A short stretch of helix and loop in a DeoR family transcriptional regulator from Bacillaceae sets a binder a mixed chemical problem. Three aspartates lie close to small polar side chains, valines, a histidine and a methionine, so a partner must accommodate charge, hydrogen bonding and nonpolar packing within little space. The binder here is a nanobody, numbered sequentially along its chain, as is the target. All structures and changes in binding come from computational modelling of the interface, and none is measured.

Target sequence: MILQPQERRGLILEKLKQHGKIDIDDLVTQLHVSGMTIRRDLALLEEEEKIIRTHGGAILKKQIIVETPFRAKEGKHSEQKKRDSSGCHRSFTR

Starting nanobody: QVQLQESGGGLVQAGGSLRLSCAASGRTSSIESMGWFRQAPGKEREFVAAINWKGGYTNYADSVKGRFTISRDNAKNTVYLQMNSLKPEDTAVYYCAAIVDDPYYSGWAYWGQGTQVTVSS

Computed backbone of the complex, before any changes:
């Protein structure tokens, strides 16, 4: 089965929501792509602040529920990890 | 490069069993997953099963779940497909394939020659 990259990343997030964590070797097996491809996907998802990468996989990035229910649907207030030390200037893309 | 050689195909009656083997040689340290595909006459090649080399994770096509089991022997660089409760619709050429850790290949990069499985009713 061949998925477009955005579809594949959506499936990765779905698996993370179901299990709380995922392993790169499992994703390789389930999605029929190399570990290098999976690592690229995870880097993008981490840059979008949707996941936290681990040594062999990823976990879902939990959002802190603010105290007012009205704000909880979008206004998450958390200390976010924003840099991955990619060596590329983040600002060059702004 | 990686070379793959299948064996174990043959003729079997419906309800019977077969075990396919696929031996890998060459640059086997680059293998991330091995798996099986099949192609019946006049049909497209379809995925059957896969196993991750290091972690042992498995994936099966819905049509074979519960009947087929993939396993590996890393010391022999070999994967196996145990096929039980065979049906005439399982008749196909079965191909072994590998995913490798390589910047030029993102999916199933290496393939064997295929082995025929024929299930008579």
């Amino acid at each position: 089965m061949i998925l477009q990259p955005q579809e594949r990343r959506g499936l990765i997030l779905e698996k993370l929501k179901q299990h709380g964590k995922i392993d790169i070797d499992d994703l390789v097996t389930q999605l029929h792509v190399s570990g290098m491809t999976i690592r690229r996907d995870l880097a993008l998802l981490e840059e979008e602040e949707k996941i936290i990468r681990t040594h062999g996989g990823a976990i879902l990035k939990k959002q802190i529920i603010v105290e007012t229910p009205f704000r909880a649907k979008e206004g998450k207030h958390s200390e976010q990890k924003k840099r991955d030390s990619s060596g590329c200037h983040r600002s060059f893309t702004r | 490069q990686v070379q793959l050689q299948e064996s174990g195909g043959g003729l079997v009656q419906a309800g019977g069993s077969l075990r396919l083997s696929c031996a890998a040689s060459g640059r086997t340290s680059s293998i991330e997953s091995m798996g099986w595909f099949r192609q019946a006459p006049g049909k497209e090649r379809e995925f059957v099963a896969a196993i991750n080399w290091k972690g042992g994770y498995t994936n099966y096509a819905d049509s074979v779940k519960g009947r087929f089991t993939i396993s590996r022997d890393n010391a022999k660089n070999t994967v196996y497909l145990q096929m039980n409760s065979l049906k005439p619709e399982d008749t196909a050429v079965y191909y072994c394939a590998a995913i490798v850790d390589d910047p030029y290949y993102s999916g199933w990069a290496y393939w064997g020659q295929g082995t025929q499985v024929t299930v008579s009713s």

Initially, the nanobody's CDR2 lies along target residues Asp23 to Gln30, while CDR3 covers target Val28 and His32 to Met36. Binder Glu32 in CDR1 hydrogen-bonds to the target's Gly35 backbone, and framework Phe47 rests against target His32. Every substitution is made in the working design, the best nanobody so far.

Carrying serine 33 to histidine and tyrosine 57 to arginine, the first mutant is predicted to attach far less firmly. Binder Ser33 only grazes target Val28 and Thr29, whereas Tyr57 covers target Asp23, Asp25, Asp26 and Thr29. Arginine might suit those acids, but it sacrifices the ring, and the mutant cannot be placed reliably.

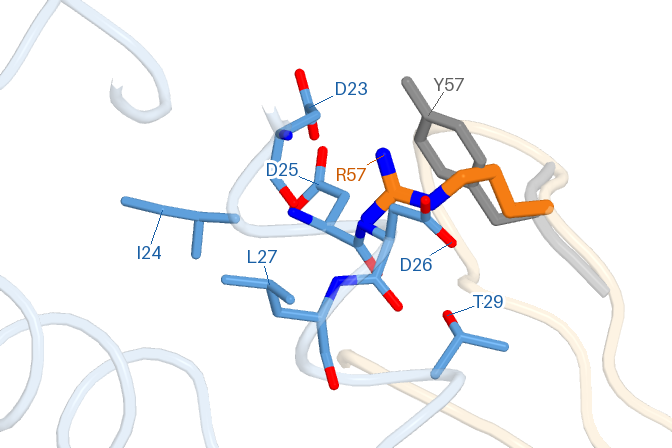
Tyrosine 57 to arginine on the earlier pose near target Asp23, Asp25 and Asp26, with the old side chain gray, the new orange and the target blue. The close-ups each come from a single predicted structure, whose polar contacts are dashed; the text counts only contacts that most of the models share.

With alanine 50 to lysine and asparagine 52 to glutamine in place, the binder appears in the model to fall far behind. Its position becomes uncertain. Binder Asn52 hydrogen-bonds to the target's Asp25 backbone and Ala50 skims target Thr29, so longer side chains may crowd the helix.

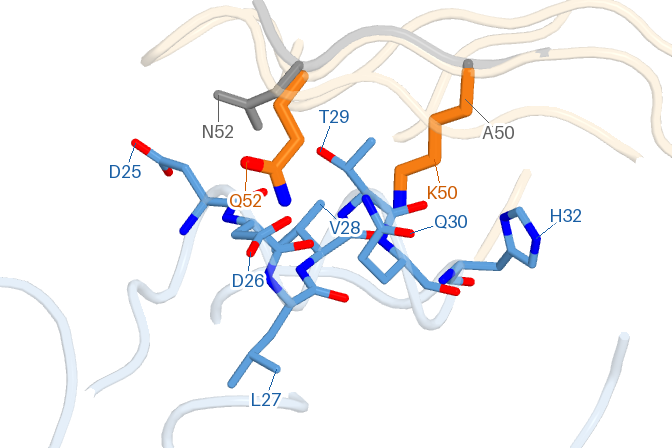
Alanine 50 to lysine and asparagine 52 to glutamine on the earlier pose near target Asp25 and Thr29.

Swapped in together, glutamate 32 to glutamine, alanine 50 to asparagine and tryptophan 108 to serine severely impair predicted binding. No dependable complex emerges. Serine cannot reproduce the ring of binder Trp108, which packs and hydrogen-bonds with target His32, although Glu32's bond to target Gly35 is also at stake.

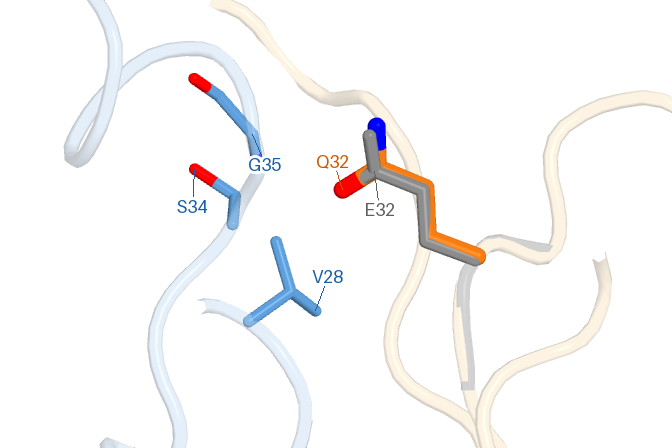
Glutamate 32 to glutamine on the earlier pose near target Ser34 and Gly35.

For serine 106 to glutamate with tryptophan 108 to tyrosine, we would expect stronger binding, and this mutant becomes the working design. Binder Glu106 keeps the backbone hydrogen bond with target Ser34 and adds a salt bridge to target Arg40, a plausible source of the gain. Tyr108 preserves both interactions with target His32. Meanwhile, Asn52 gains a hydrogen bond to target Thr29 as Tyr57 stops packing there.

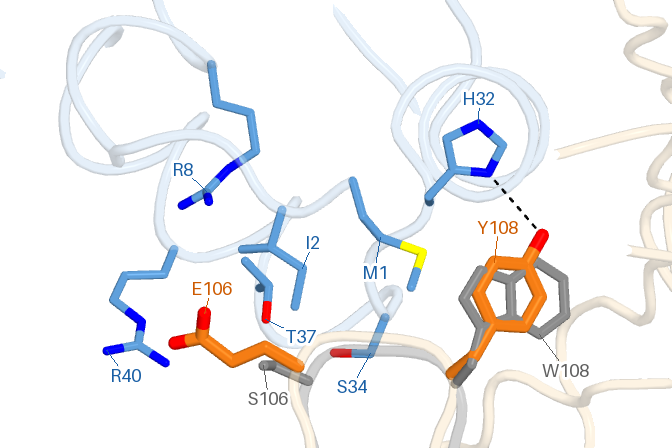
Serine 106 to glutamate and tryptophan 108 to tyrosine with target His32, Ser34 and Arg40.

Carrying tyrosine 57 to asparagine, aspartate 101 to glutamate and tyrosine 108 to aspartate, the binder is predicted to hold much more weakly. Binder Asp101 merely brushes target Met36. Removing the rings that cover the target's aspartates and His32 seems likelier to explain why the model cannot settle on a complex.

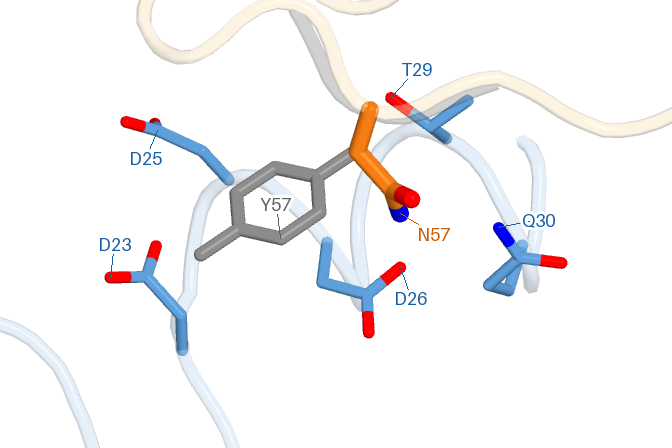
Tyrosine 57 to asparagine on the earlier pose near target Asp23, Asp25 and Asp26.

With serine 33 to tyrosine and tyrosine 57 to phenylalanine, the modelled binder underperforms the working design. Tyr33 hydrogen-bonds to target Asp25 and adds packing, while Phe57 trades target Asp23 for Thr29. Other contacts form, but Asn52 exchanges its bonds to the target's Asp25 backbone and Thr29 for one to the Asp25 side chain, and Thr58 loses its backbone bond to target Gln30. The rearrangement apparently costs more than it supplies.

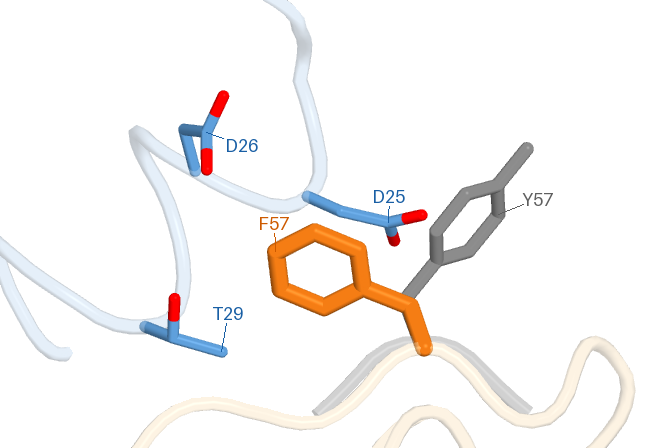
Tyrosine 57 to phenylalanine near target Asp25, Asp26 and Thr29, with the old binder laid onto the new pose.

Introducing asparagine 59 to isoleucine and tyrosine 108 to histidine sharply reduces computed binding and leaves the docking uncertain. Isoleucine lacks the amide through which binder Asn59 bonds to the target's Thr29 backbone, and histidine offers target His32 a smaller ring.

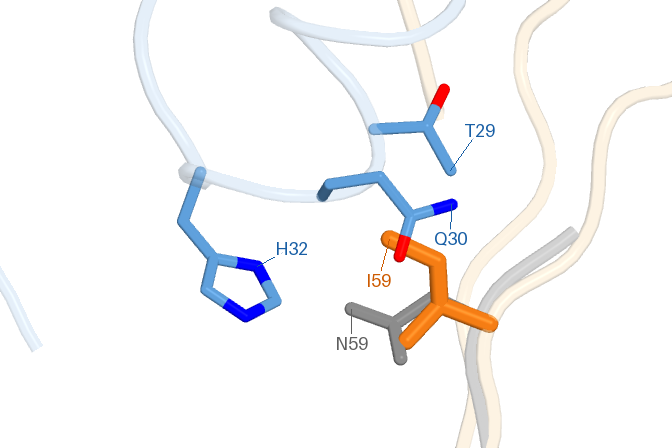
Asparagine 59 to isoleucine on the earlier pose near target Thr29 and Gln30.

For serine 33 to asparagine, asparagine 52 to glutamate and tyrosine 108 to phenylalanine, we would expect far weaker binding. No trustworthy structure results, but Glu52 would bring negative charge beside target Asp25, and Phe108 has no hydroxyl to offer target His32.

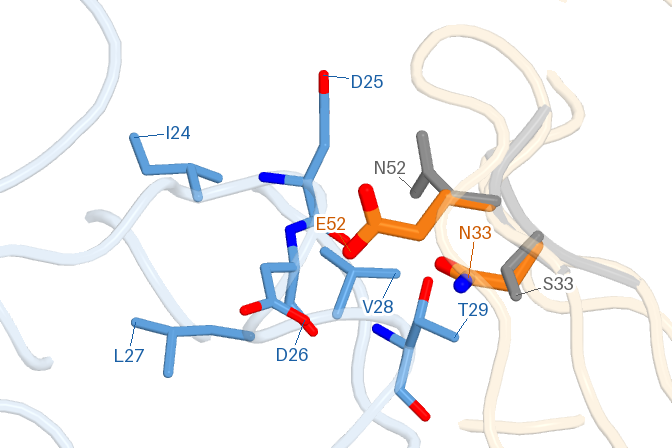
Serine 33 to asparagine and asparagine 52 to glutamate on the earlier pose near target Asp25 and Thr29.

Carrying serine 33 to phenylalanine and alanine 50 to asparagine, the binder is predicted to attach far less firmly. Phe33 lies against target Asp25 and Val28, and Asn50 hydrogen-bonds to target Thr29. However, Asn52 loses its previous bonds and packing, finding only a hydrogen bond to the target's Asp25 side chain. Added bulk may again be displacing this asparagine.

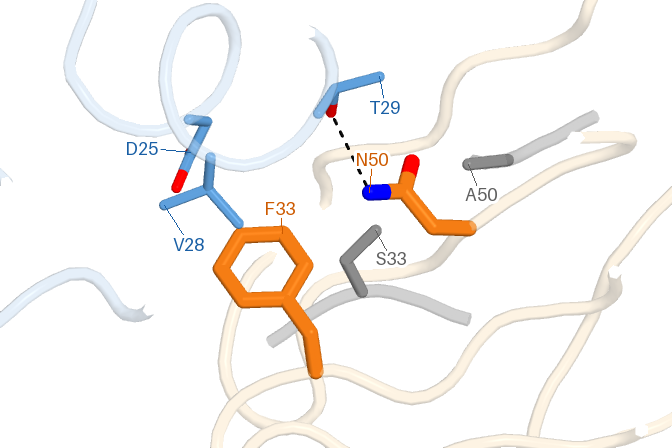
Serine 33 to phenylalanine and alanine 50 to asparagine with target Asp25, Val28 and Thr29.

With serine 33 to glycine and tyrosine 57 to histidine, the binder appears much weaker in the prediction, and its orientation is unresolved. Glycine may loosen CDR1, while histidine would cover less of the target's aspartate cluster than Tyr57 does.

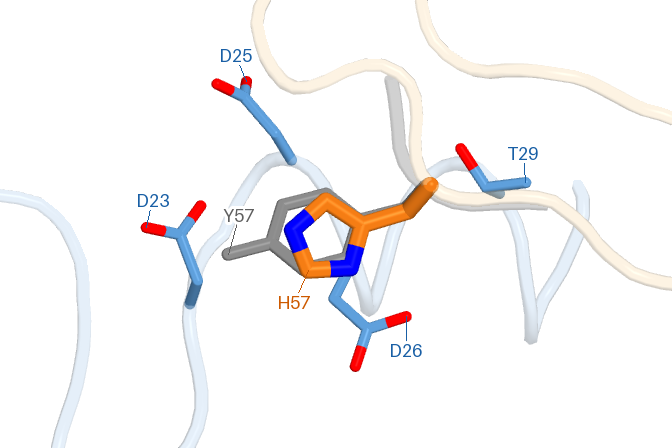
Tyrosine 57 to histidine on the earlier pose near target Asp23, Asp25 and Asp26.

Swapped into the working design, isoleucine 51 to arginine and glycine 55 to lysine boost predicted binding, and both are carried forward. Where Gly55 scarcely reached target Asp25, Lys55 packs against it and forms salt bridges with both it and target Asp23. Arg51, like the isoleucine, only grazes target Thr29, to which Asn52 now bonds through its backbone. Charge pairing by the lysine is the likelier explanation, though it is not tested alone.

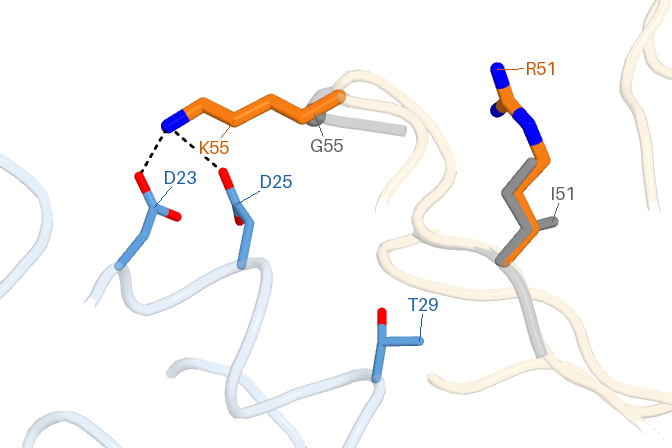
Glycine 55 to lysine and isoleucine 51 to arginine with target Asp23, Asp25 and Thr29.

For asparagine 52 to leucine, lysine 55 to serine and isoleucine 99 to alanine, we would expect a steep loss of binding. The mutant has no reliable placement. It gives up the amide and the positive charge facing target Asp25, along with most of the CDR3 side chain that packs against target Val28, His32, Val33 and Ser34.

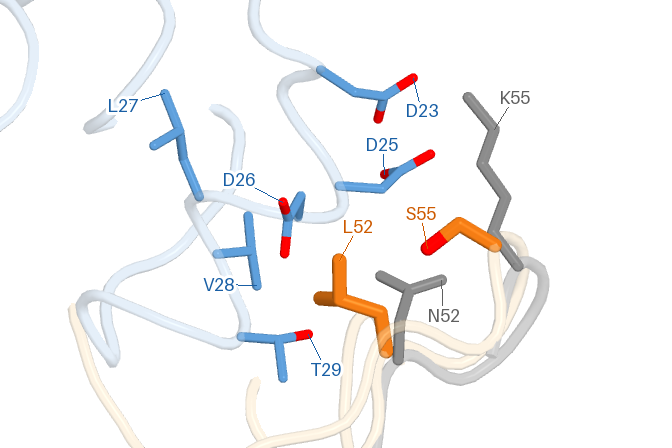
Asparagine 52 to leucine and lysine 55 to serine on the earlier pose near target Asp23 and Asp25.

Carrying aspartate 102 to glutamate and tyrosine 108 to asparagine, the binder is predicted to grip far more weakly, in no well-defined arrangement. Binder Asp102 hardly meets target Met36, so suspicion falls on losing the ring against target His32.

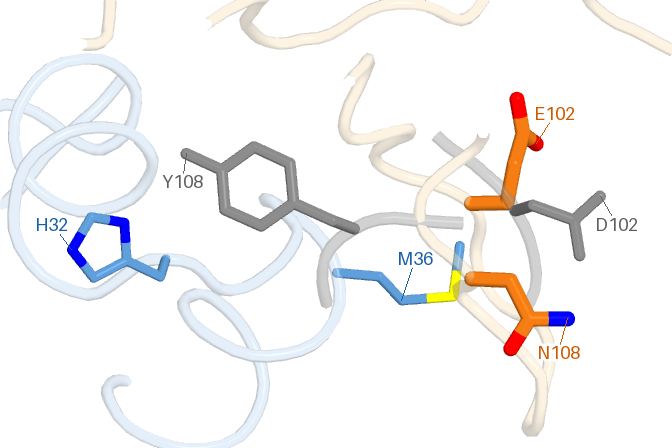
Tyrosine 108 to asparagine and aspartate 102 to glutamate on the earlier pose near target His32 and Met36.

With serine 33 to alanine, tryptophan 53 to methionine and tyrosine 104 to arginine, the modelled binder outperforms the working design and replaces it. Ser33 had by now formed a hydrogen bond to target Thr29, whereas Ala33 just brushes target Val28. Positions 53 and 104 make no lasting contact before or after. Asn52 regains its side-chain bond to target Thr29 and Lys55 adds packing on target Asp23, but Tyr108 loses its hydrogen bond to target His32. These shifts do not clearly explain the gain.

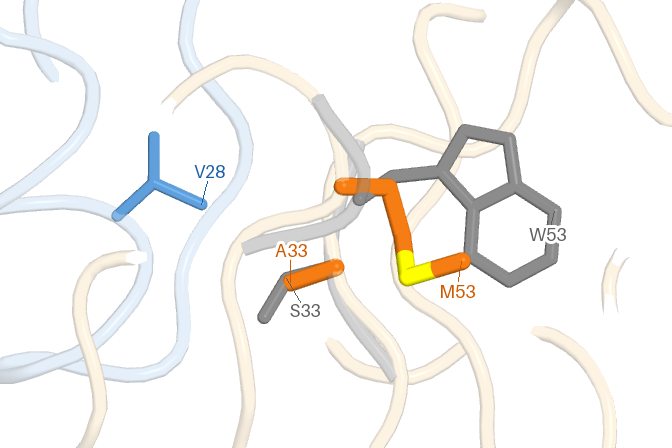
Serine 33 to alanine and tryptophan 53 to methionine, with target Val28 drawn and the old binder laid onto the new pose.

Substituting arginine 51 to phenylalanine, threonine 58 to isoleucine and tyrosine 108 to lysine greatly impairs predicted binding and leaves the complex ill-defined. Binder Arg51 is marginal to the interface, and Thr58 bonds to target Gln30 through its backbone, which isoleucine shares. Replacing the ring beside target His32 with a flexible cation is the more obvious liability.

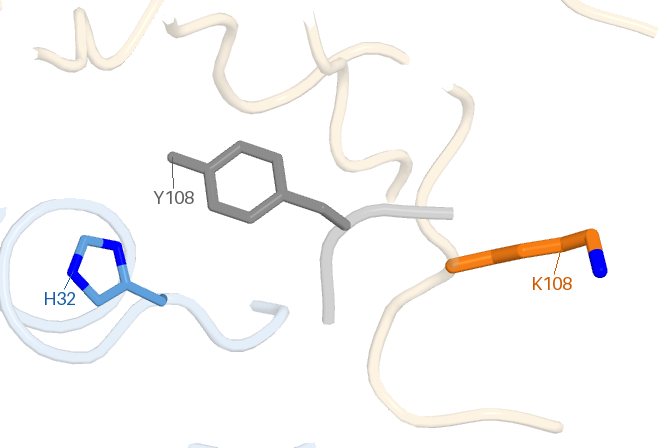
Tyrosine 108 to lysine on the earlier pose beside target His32.

For lysine 54 to serine with tyrosine 108 to tryptophan, we would expect binding on par with the working design, which is retained. Ser54 removes a positive charge near target Arg39 but gives up most of the packing on target Asp25. Trp108 packs and hydrogen-bonds with target His32, while Asn52 loses its bond to target Thr29. These effects may roughly cancel.

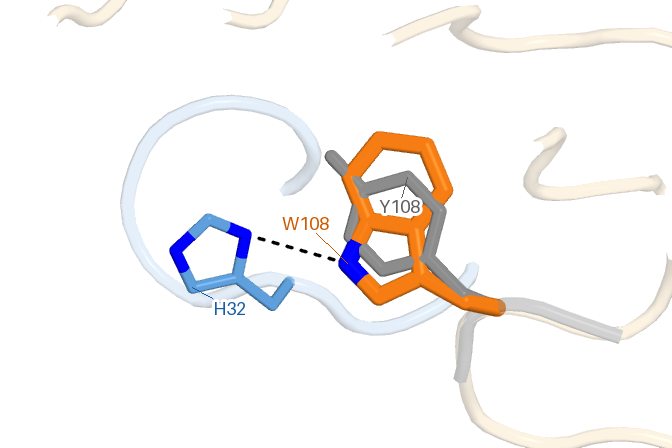
Tyrosine 108 to tryptophan beside target His32.

Carrying isoleucine 99 to histidine and glutamate 106 to aspartate, the binder is predicted to attach much less firmly. Its placement is doubtful. Binder Glu106 by now holds only its backbone bond with target Ser34, which aspartate could keep, so a polar ring replacing Ile99 against the target's valines seems the likelier cause.

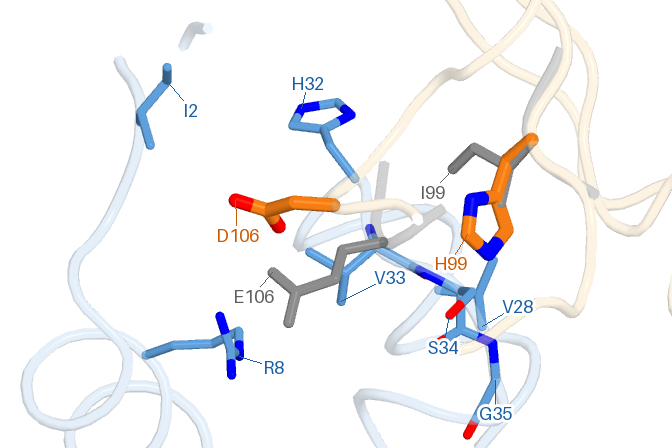
Isoleucine 99 to histidine and glutamate 106 to aspartate on the earlier pose near target Val28, Val33 and Ser34.

With asparagine 52 to phenylalanine, tyrosine 105 to histidine and tyrosine 108 to threonine, the binder appears far weaker in the model, and no credible complex forms. Binder Tyr105 only skims target Ser34, but the other substitutions remove the amide bonding to target Asp25 and Thr29 and the ring against target His32.

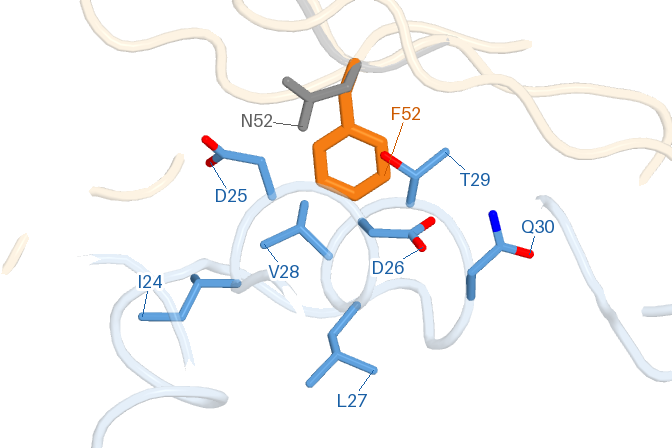
Asparagine 52 to phenylalanine on the earlier pose near target Asp25 and Thr29.

The best design overall thus carries Ala33, Arg51, Met53, Lys55, Arg104, Glu106 and Tyr108. It is predicted to bind far better than the starting nanobody, with a confidently modelled interface.

Final nanobody: QVQLQESGGGLVQAGGSLRLSCAASGRTSSIEAMGWFRQAPGKEREFVAARNMKKGYTNYADSVKGRFTISRDNAKNTVYLQMNSLKPEDTAVYYCAAIVDDPRYEGYAYWGQGTQVTVSS

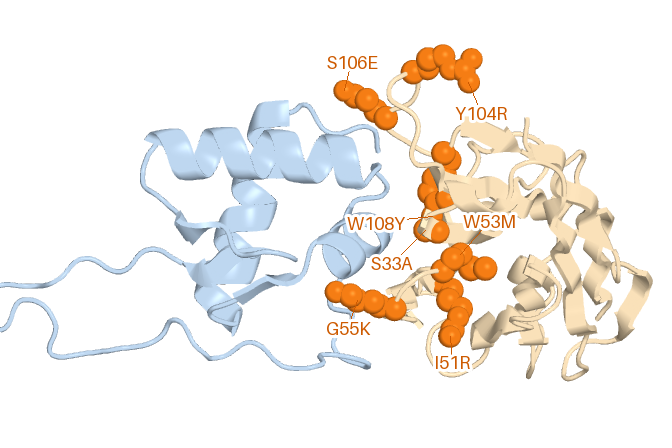
The final complex, with the target pale blue, the binder pale orange and side chains that differ from the start as orange spheres.

Because the substitutions come in groups, individual preferences remain inferences. Along the target's acidic stretch, the predictions favor lysine at binder position 55 to pair with target Asp23 and Asp25, tyrosine at 57 to cover the aspartates, and asparagines at 52 and 59 to hydrogen-bond with the helix. Around target His32 and the valines, they favor isoleucine at binder position 99 and a large hydrogen-bonding aromatic, tyrosine or tryptophan, at 108. Binder positions 58 and 106 contribute backbone bonds, and glutamate suits 106, although its salt bridge does not persist. The predictions argue against bulk at 33 and 50, against replacing Asn52, and against trading the rings at 57 and 108 for smaller or charged side chains, even where the new contacts look attractive.